Interface mutations in a minibinder against a Streptomyces DNA-binding protein

The starting design was a 78-residue minibinder modelled with its first and fourth helices lying against a largely helical surface of the target, a terminase gpP N-terminus-related DNA-binding protein from Streptomyces. All structures and binding outcomes described here were computed rather than measured.

Target sequence: MDAHALRRQGWTIPAIARHLGWDRKTIRAYLNGEARRFRQLRGHLSYLKLNDAAAALNRVLDQARTERMPLTAALERLLEIEVEATEARKLAARERVACLPEP

Starting design: SERARKRALIELFQYLKEIAFGLSLPEVAEAVARMPEETRRRLREALEAFRRALRAGDKVGMLRAAARYLRVVREAQQ

In silico complex, binder last:
């Protein structure tokens, strides 16, 4: 049980700090670290040109929160979105080449 | 470069493991070691699939293997 779990239960930052024995600045920095991790994830996806996953990240995470999906399921779905999009593009490109008439 | 792209995919997978477990990579390894043998076998198979795709330069195969790894973790957590 950590600060993130307590925050999700509706605890105020001062209450979390009192409970864990940390100051409020430390609790705020810790909670902001999670937001930074997801921002960094989006950066990695963009760098690798995994653009469908990058575009879907906020939606997939929002859906996981709303449906109470485990984080592992959300990340699995994110990767599947990218794979499915890439495979669809490859299939479409192959079909266009196969259908081109000879000059 | 191709070497840089392969390394970035490896680092992405490592990062995904850390996020999924809420642990550092050494702590992930310790957590996996405490899992049932069947689960550990499935995780090894996914890692082997990732390594095969890495050697083949198969980005999609690497993503599929990473997703397979995450599925095994998800099922073990249920």
């Amino acid at each position: 049980m950590d600060a993130h779990a307590l925050r999700r239960q509706g605890w105020t930052i001062p209450a979390i700090a009192r409970h864990l024995g940390w100051d409020r600045k430390t609790i705020r920095a810790y909670l902001n670290g999670e937001a930074r991790r997801f921002r960094q994830l989006r950066g990695h996806l963009s760098y690798l040109k995994l653009n469908d996953a990058a575009a879907a990240l906020n939606r997939v995470l929002d859906q996981a929160r709303t449906e109470r999906m485990p984080l592992t399921a959300a990340l699995e779905r994110l990767l599947e979105i990218e794979v499915e999009a890439t495979e669809a593009r490859k299939l479409a490109a192959r079909e266009r080449v196969a259908c081109l008439p000879e000059p | 470069s191709e070497r840089a792209r392969k390394r970035a995919l490896i680092e992405l997978f490592q990062y995904l493991k850390e996020i999924a477990f809420g642990l550092s990579l050494p702590e992930v390894a310790e957590a996996v070691a405490r899992m049932p043998e069947e689960t550990r076998r499935r995780l090894r198979e996914a890692l082997e699939a990732f390594r095969r795709a890495l050697r083949a330069g198969d980005k999609v195969g690497m993503l599929r293997a990473a997703a397979r790894y995450l599925r095994v973790v998800r099922e073990a957590q249920q």

On binder helix 1, A8, L9 and L12 gathered around target L48, Y15 hydrogen-bonded to target Q40 and the backbone of target R37, L16 met target L75 and L79, and I19 lay against target F38, L41, L71 and L75. On helix 4, binder V60, L63, A67, L70 and V73 followed the target helix spanning T72 to T86. Salt bridges joined binder R64 to target E87, and binder R71 and R74 to target E76. Each candidate was made by mutating the current lead, initially this design, and was compared with it.

The mutation L70R was predicted to loosen the binder's hold greatly. The leucine had rested against target L75 and E76. The arginine formed a salt bridge with E76 and touched target T72, but left L75, and the binder shifted, separating its L16 from target L79 and its L9 from target L48. The new charge pair apparently could not compensate for the disturbed nonpolar packing.

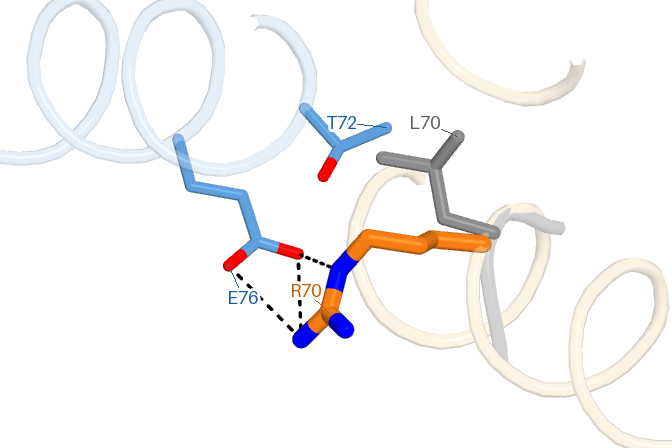
L70R beside target T72 and E76, with the earlier binder laid onto the new pose; close-ups show the old side chain in gray, the new one in orange and target residues in blue. Only one of the repeated predictions is pictured each time, with dashes for its possible hydrogen bonds; the description keeps to bonds found in a majority of the models.

Modelling placed R64Y far below the current lead. The arginine had lain against target V83 while pairing with target E87, whereas the tyrosine only grazed V83 and had no charge to offer. A rigid aromatic ring seemed a poor substitute for a long, flexible side chain here.

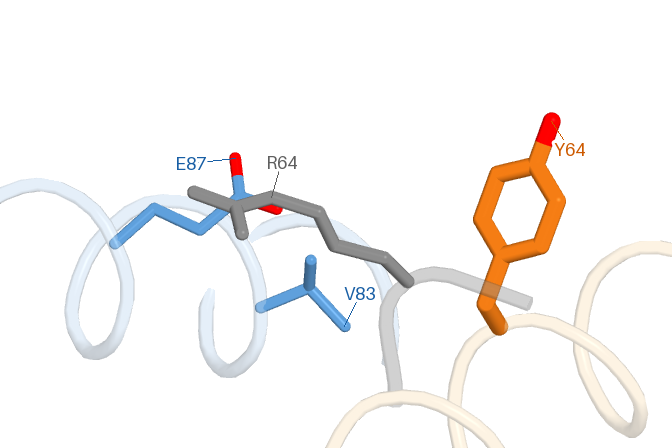
R64Y with target V83 and E87.

Candidate L16Y was classed as strongly lowering predicted affinity. The leucine had contacted target L75 and L79, and with tyrosine the binder could not be placed reliably. Although there were no new contacts to interpret, this leucine-lined patch plausibly had no room for a larger ring with a polar hydroxyl.

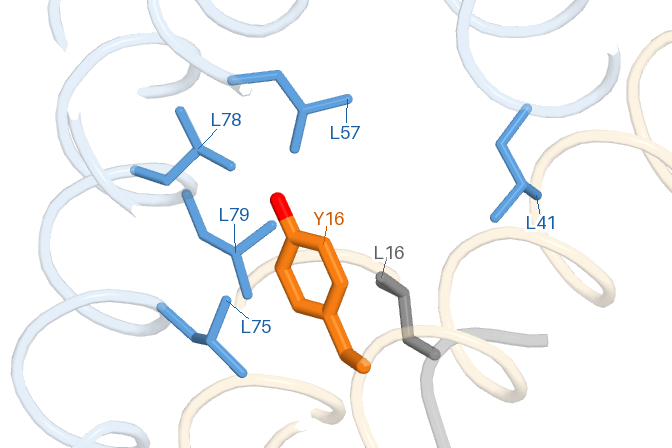
L16Y among target L41, L57, L75, L78 and L79.

R74K was predicted to be an improvement and became the current lead. Near the end of helix 4, the arginine had touched target A73 and formed a salt bridge with target E76. The lysine kept both interactions and also met target T72, suggesting that its slimmer tip fitted more closely while supplying the same charge.

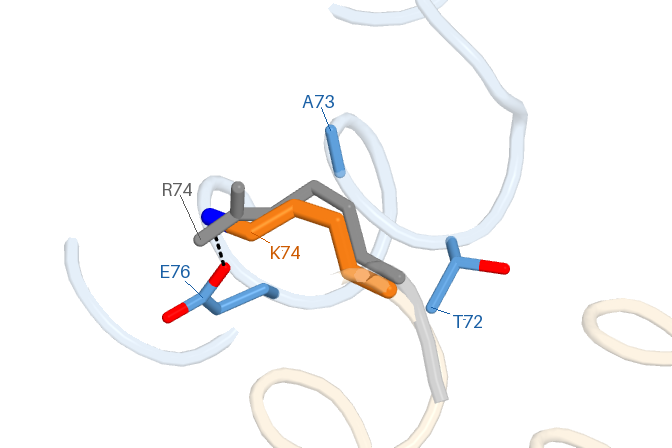
R74K with target T72, A73 and E76.

Changing that lysine to aspartate, K74D, gave a looser modelled hold. The aspartate hydrogen-bonded to target T72, but gave up the lysine's packing against target T72 and A73 and its salt bridge with target E76. Binder Q77 also lost the hydrogen bond it made to T72 in the current lead. A short, acidic side chain was probably ill suited to a site beside a glutamate.

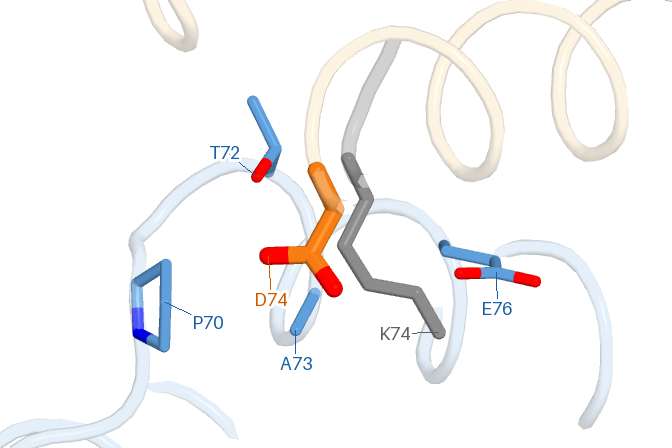
K74D with target P70, T72, A73 and E76.

For L12P, the prediction fell far below the current lead. The leucine had sat against target L45 and L48, and the proline candidate yielded no dependable binding arrangement. Proline lacks the backbone amide hydrogen that a helix relies on, so it may have distorted helix 1 as well as removing the leucine's packing.

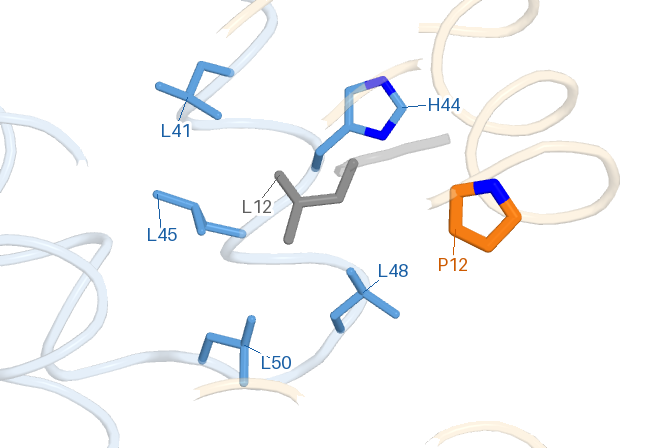
L12P laid onto the earlier design's pose, with target L41, H44, L45, L48 and L50.

R64Y, now made in the design carrying K74, was classed as sharply reducing predicted affinity. As before, the salt bridge to target E87 disappeared and contact with target V83 became marginal. The lysine farther along helix 4 evidently did not offset this substitution.

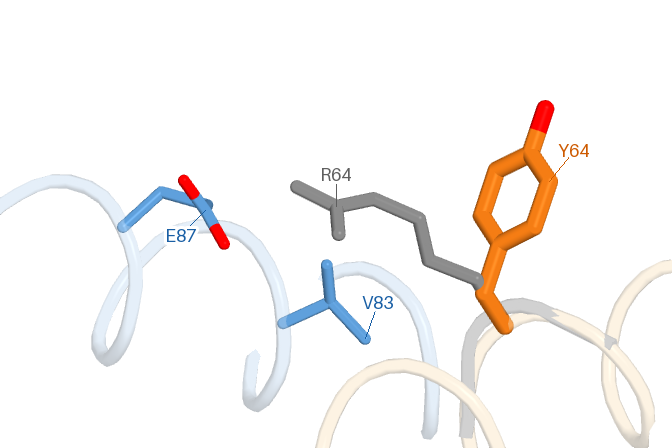
R64Y shown beside target V83 and E87.

I19G was a predicted setback. In the current lead, the isoleucine reached target R37, F38, L41, L71 and L75, whereas glycine merely brushed the last two. Binder L12 moved from target L45 to H44, binder L16 lost target L41, and binder L63 lost target E82. Removing the side chain probably left a mostly hydrophobic patch uncovered, and glycine may also have made the helix more flexible.

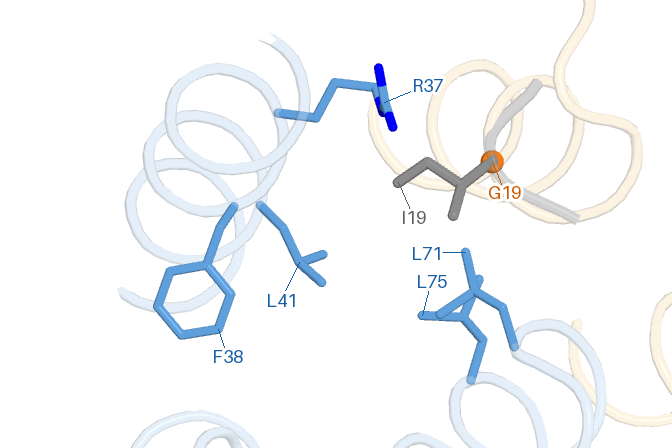
I19G with target R37, F38, L41, L71 and L75.

With K74H, the binder's computed hold was looser. The histidine touched target P70 and A73, but lacked the lysine's contact with target T72 and its salt bridge to target E76. The hydrogen bond from binder Q77 to T72 was lost again. Together with the aspartate result, this suggested that position 74 benefited from a positive charge able to reach E76, which the shorter and mostly neutral histidine would not supply.

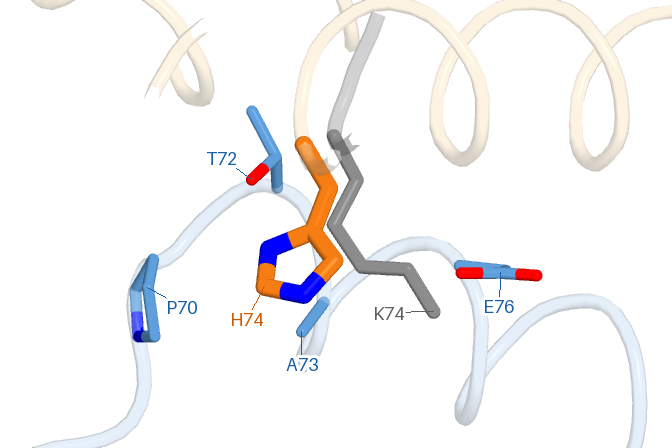
K74H with target P70, T72, A73 and E76.

Modelling put L70K far beneath the current lead. The leucine had fitted against target T72, L75 and E76, while the lysine candidate had no trustworthy placement on the target. Since arginine had also fared badly, position 70 appeared to need nonpolar packing despite the acidic residue nearby.

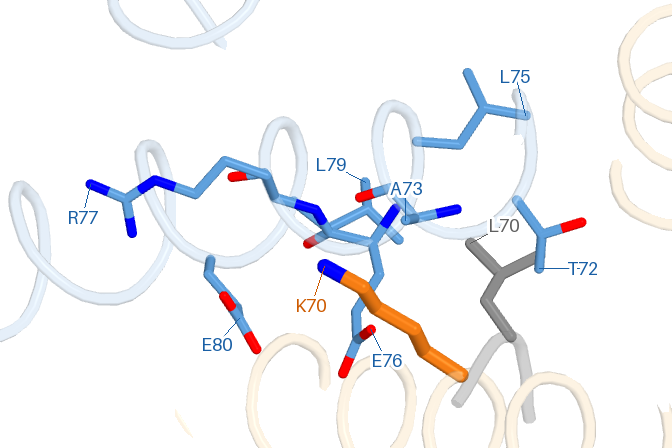
L70K laid onto the earlier design's pose, with target residues including T72, L75, E76 and L79.

Candidate I19L was predicted to be affinity-enhancing and was carried forward with R74K. The leucine retained target R37 and L75, but not the isoleucine's contacts with target F38, L41 and L71. Binder L12 gained target H44, while binder L16 and L63 lost target L41 and E82, respectively. These contacts did not explain the gain, although leucine's greater preference for a helix may have contributed.

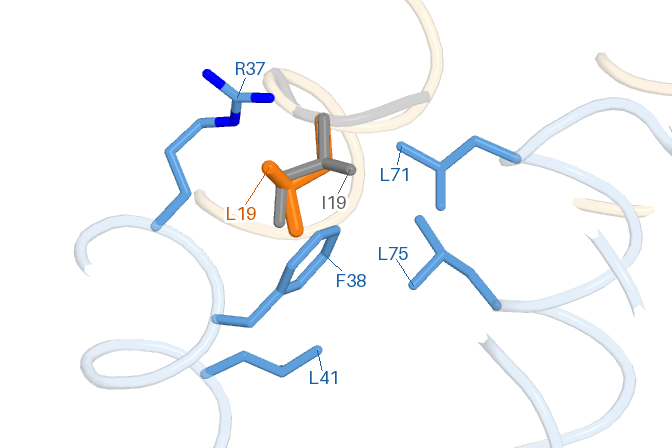
I19L with target R37, F38, L41, L71 and L75.

A20G was likely a wash for predicted binding and was not kept. The alanine had rested on target T72, with a backbone hydrogen bond between the two, whereas glycine only skimmed target T72 and L75. Binder L70 and K74 also lost T72, while binder R64 gained target V83. The even outcome suggested that these particular contacts with T72 were dispensable or were offset elsewhere.

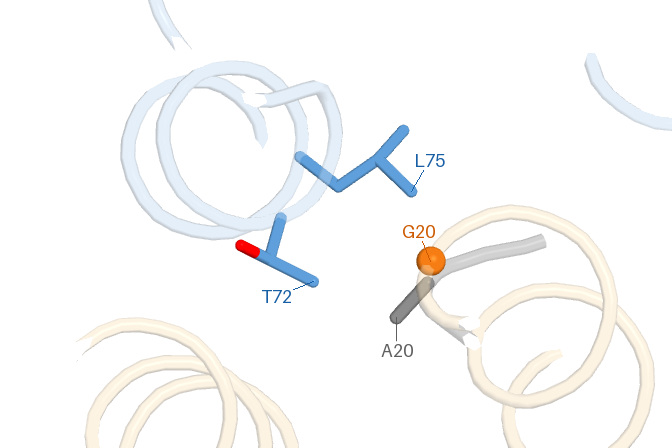
A20G with target T72 and L75.

The mutation L12V left the modelled hold about the same, and leucine was retained. Where the leucine had met target H44 and L48, the valine met target L41 and H44. Binder R5 reached target L48, binder E11 hydrogen-bonded to target H44, and binder L16 regained target L41. In exchange, binder Y15 lost its contact with target L41 and its hydrogen bond to the target R37 backbone, and binder L19 lost target L75. The interface seemed to absorb a smaller nonpolar side chain by redistributing its contacts.

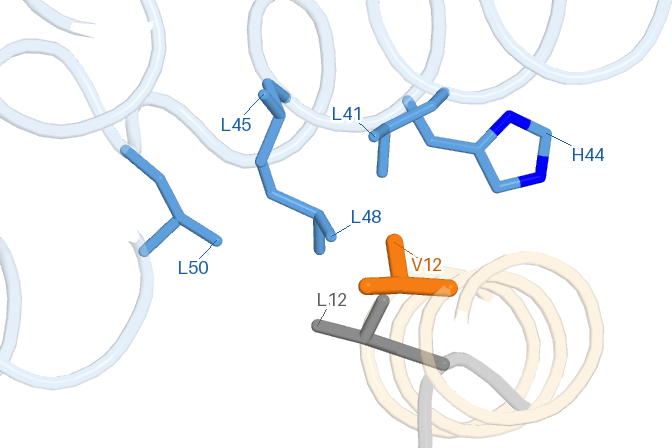
L12V with target L41, H44, L45, L48 and L50.

L16H was computed to rank far below the current lead. In place of the leucine's packing against target L75 and L79, no credible complex emerged. Histidine, like tyrosine, brought a rigid ring with polar atoms, supporting the inference that this patch preferred an aliphatic partner.

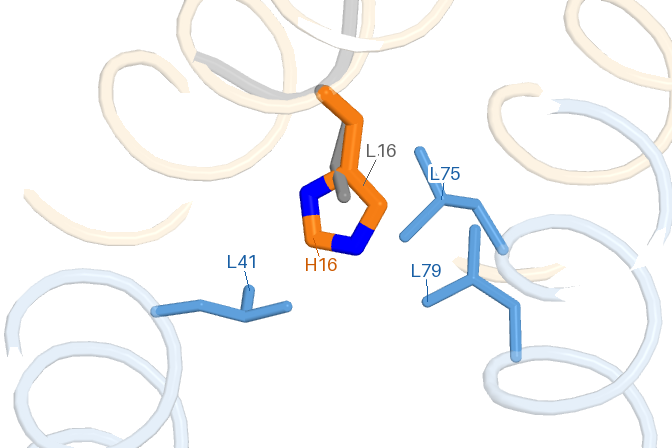
L16H laid onto the earlier design's pose, with target L41, L75 and L79.

Candidate L9W+Y15T was classed as raising predicted affinity and became the current lead. At position 9, tryptophan kept the leucine's contact with target L48 and extended to target L50 in the adjoining loop. At position 15, threonine gave up the tyrosine's hydrogen bonds to target Q40 and the R37 backbone, along with its packing on target Q40 and H44, and sat against target R37 and L41. Binder E11 now touched target H44, and binder E18 formed a salt bridge with target R37. Binder L19 lost target L75, and binder R64 lost its bridge to target E87, so that bridge alone was unlikely to explain the R64Y results. Broader hydrophobic cover from tryptophan and easier access to R37 past the smaller threonine were both plausible benefits, but neither mutation was tested alone.

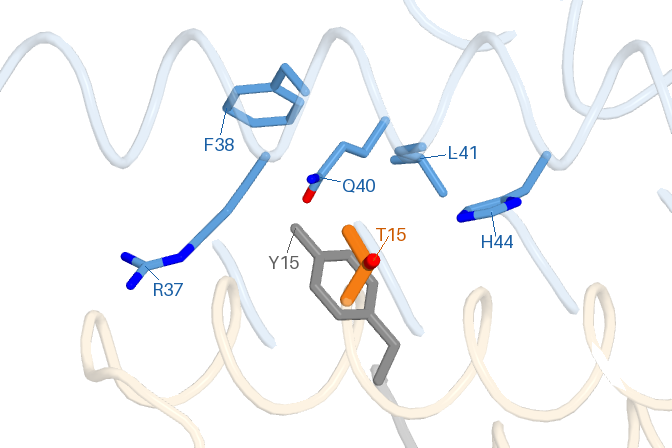
Y15T with target R37, F38, Q40, L41 and H44.

L12E was predicted to be a large setback and was not carried forward. The leucine had lain against target H44 and L48, and with glutamate the binding geometry could not be assigned with confidence. Given that valine had been tolerated, the likely cause was the cost of burying a charge against a largely nonpolar surface.

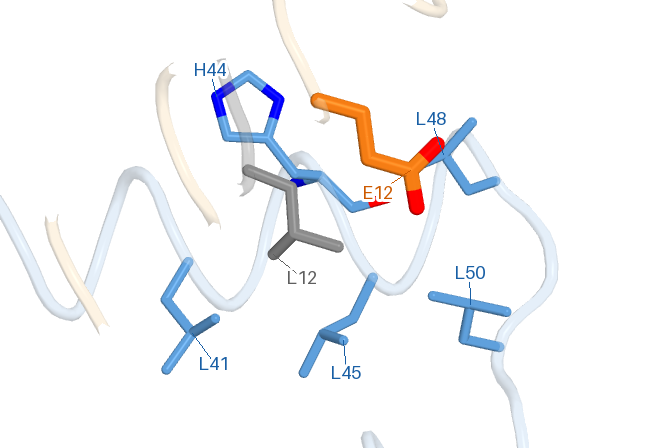
L12E laid onto the earlier design's pose, with target L41, H44, L45, L48 and L50.

The best design overall carried L9W+Y15T+I19L+R74K. Its predicted binding ranked far above that of the starting design, and its interface was modelled with confidence.

Final design: SERARKRAWIELFQTLKELAFGLSLPEVAEAVARMPEETRRRLREALEAFRRALRAGDKVGMLRAAARYLRVVKEAQQ

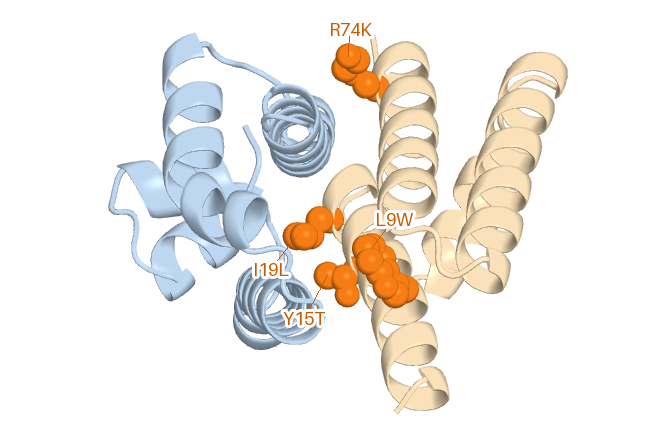
The whole final complex, with the target in pale blue, the binder in pale orange and the side chains that differ from the start as orange spheres.

Taken together, the predictions favored aliphatic side chains at binder positions 12, 16, 19 and 70, facing the target's leucine-rich surface. Leucine suited all four, and valine served about as well at 12. Around this core, they favored a long, positive side chain at 74 to pair with target E76, with lysine ahead of arginine, and arginine over tyrosine at 64 beside target V83. Tryptophan at 9 and threonine at 15 were favored as a pair, accompanied by a salt bridge from binder E18 to target R37. The predictions argued most strongly against proline or glutamate at 12, polar rings at 16, tyrosine at 64 and positive charge at 70, and also against glycine at 19 and aspartate or histidine at 74.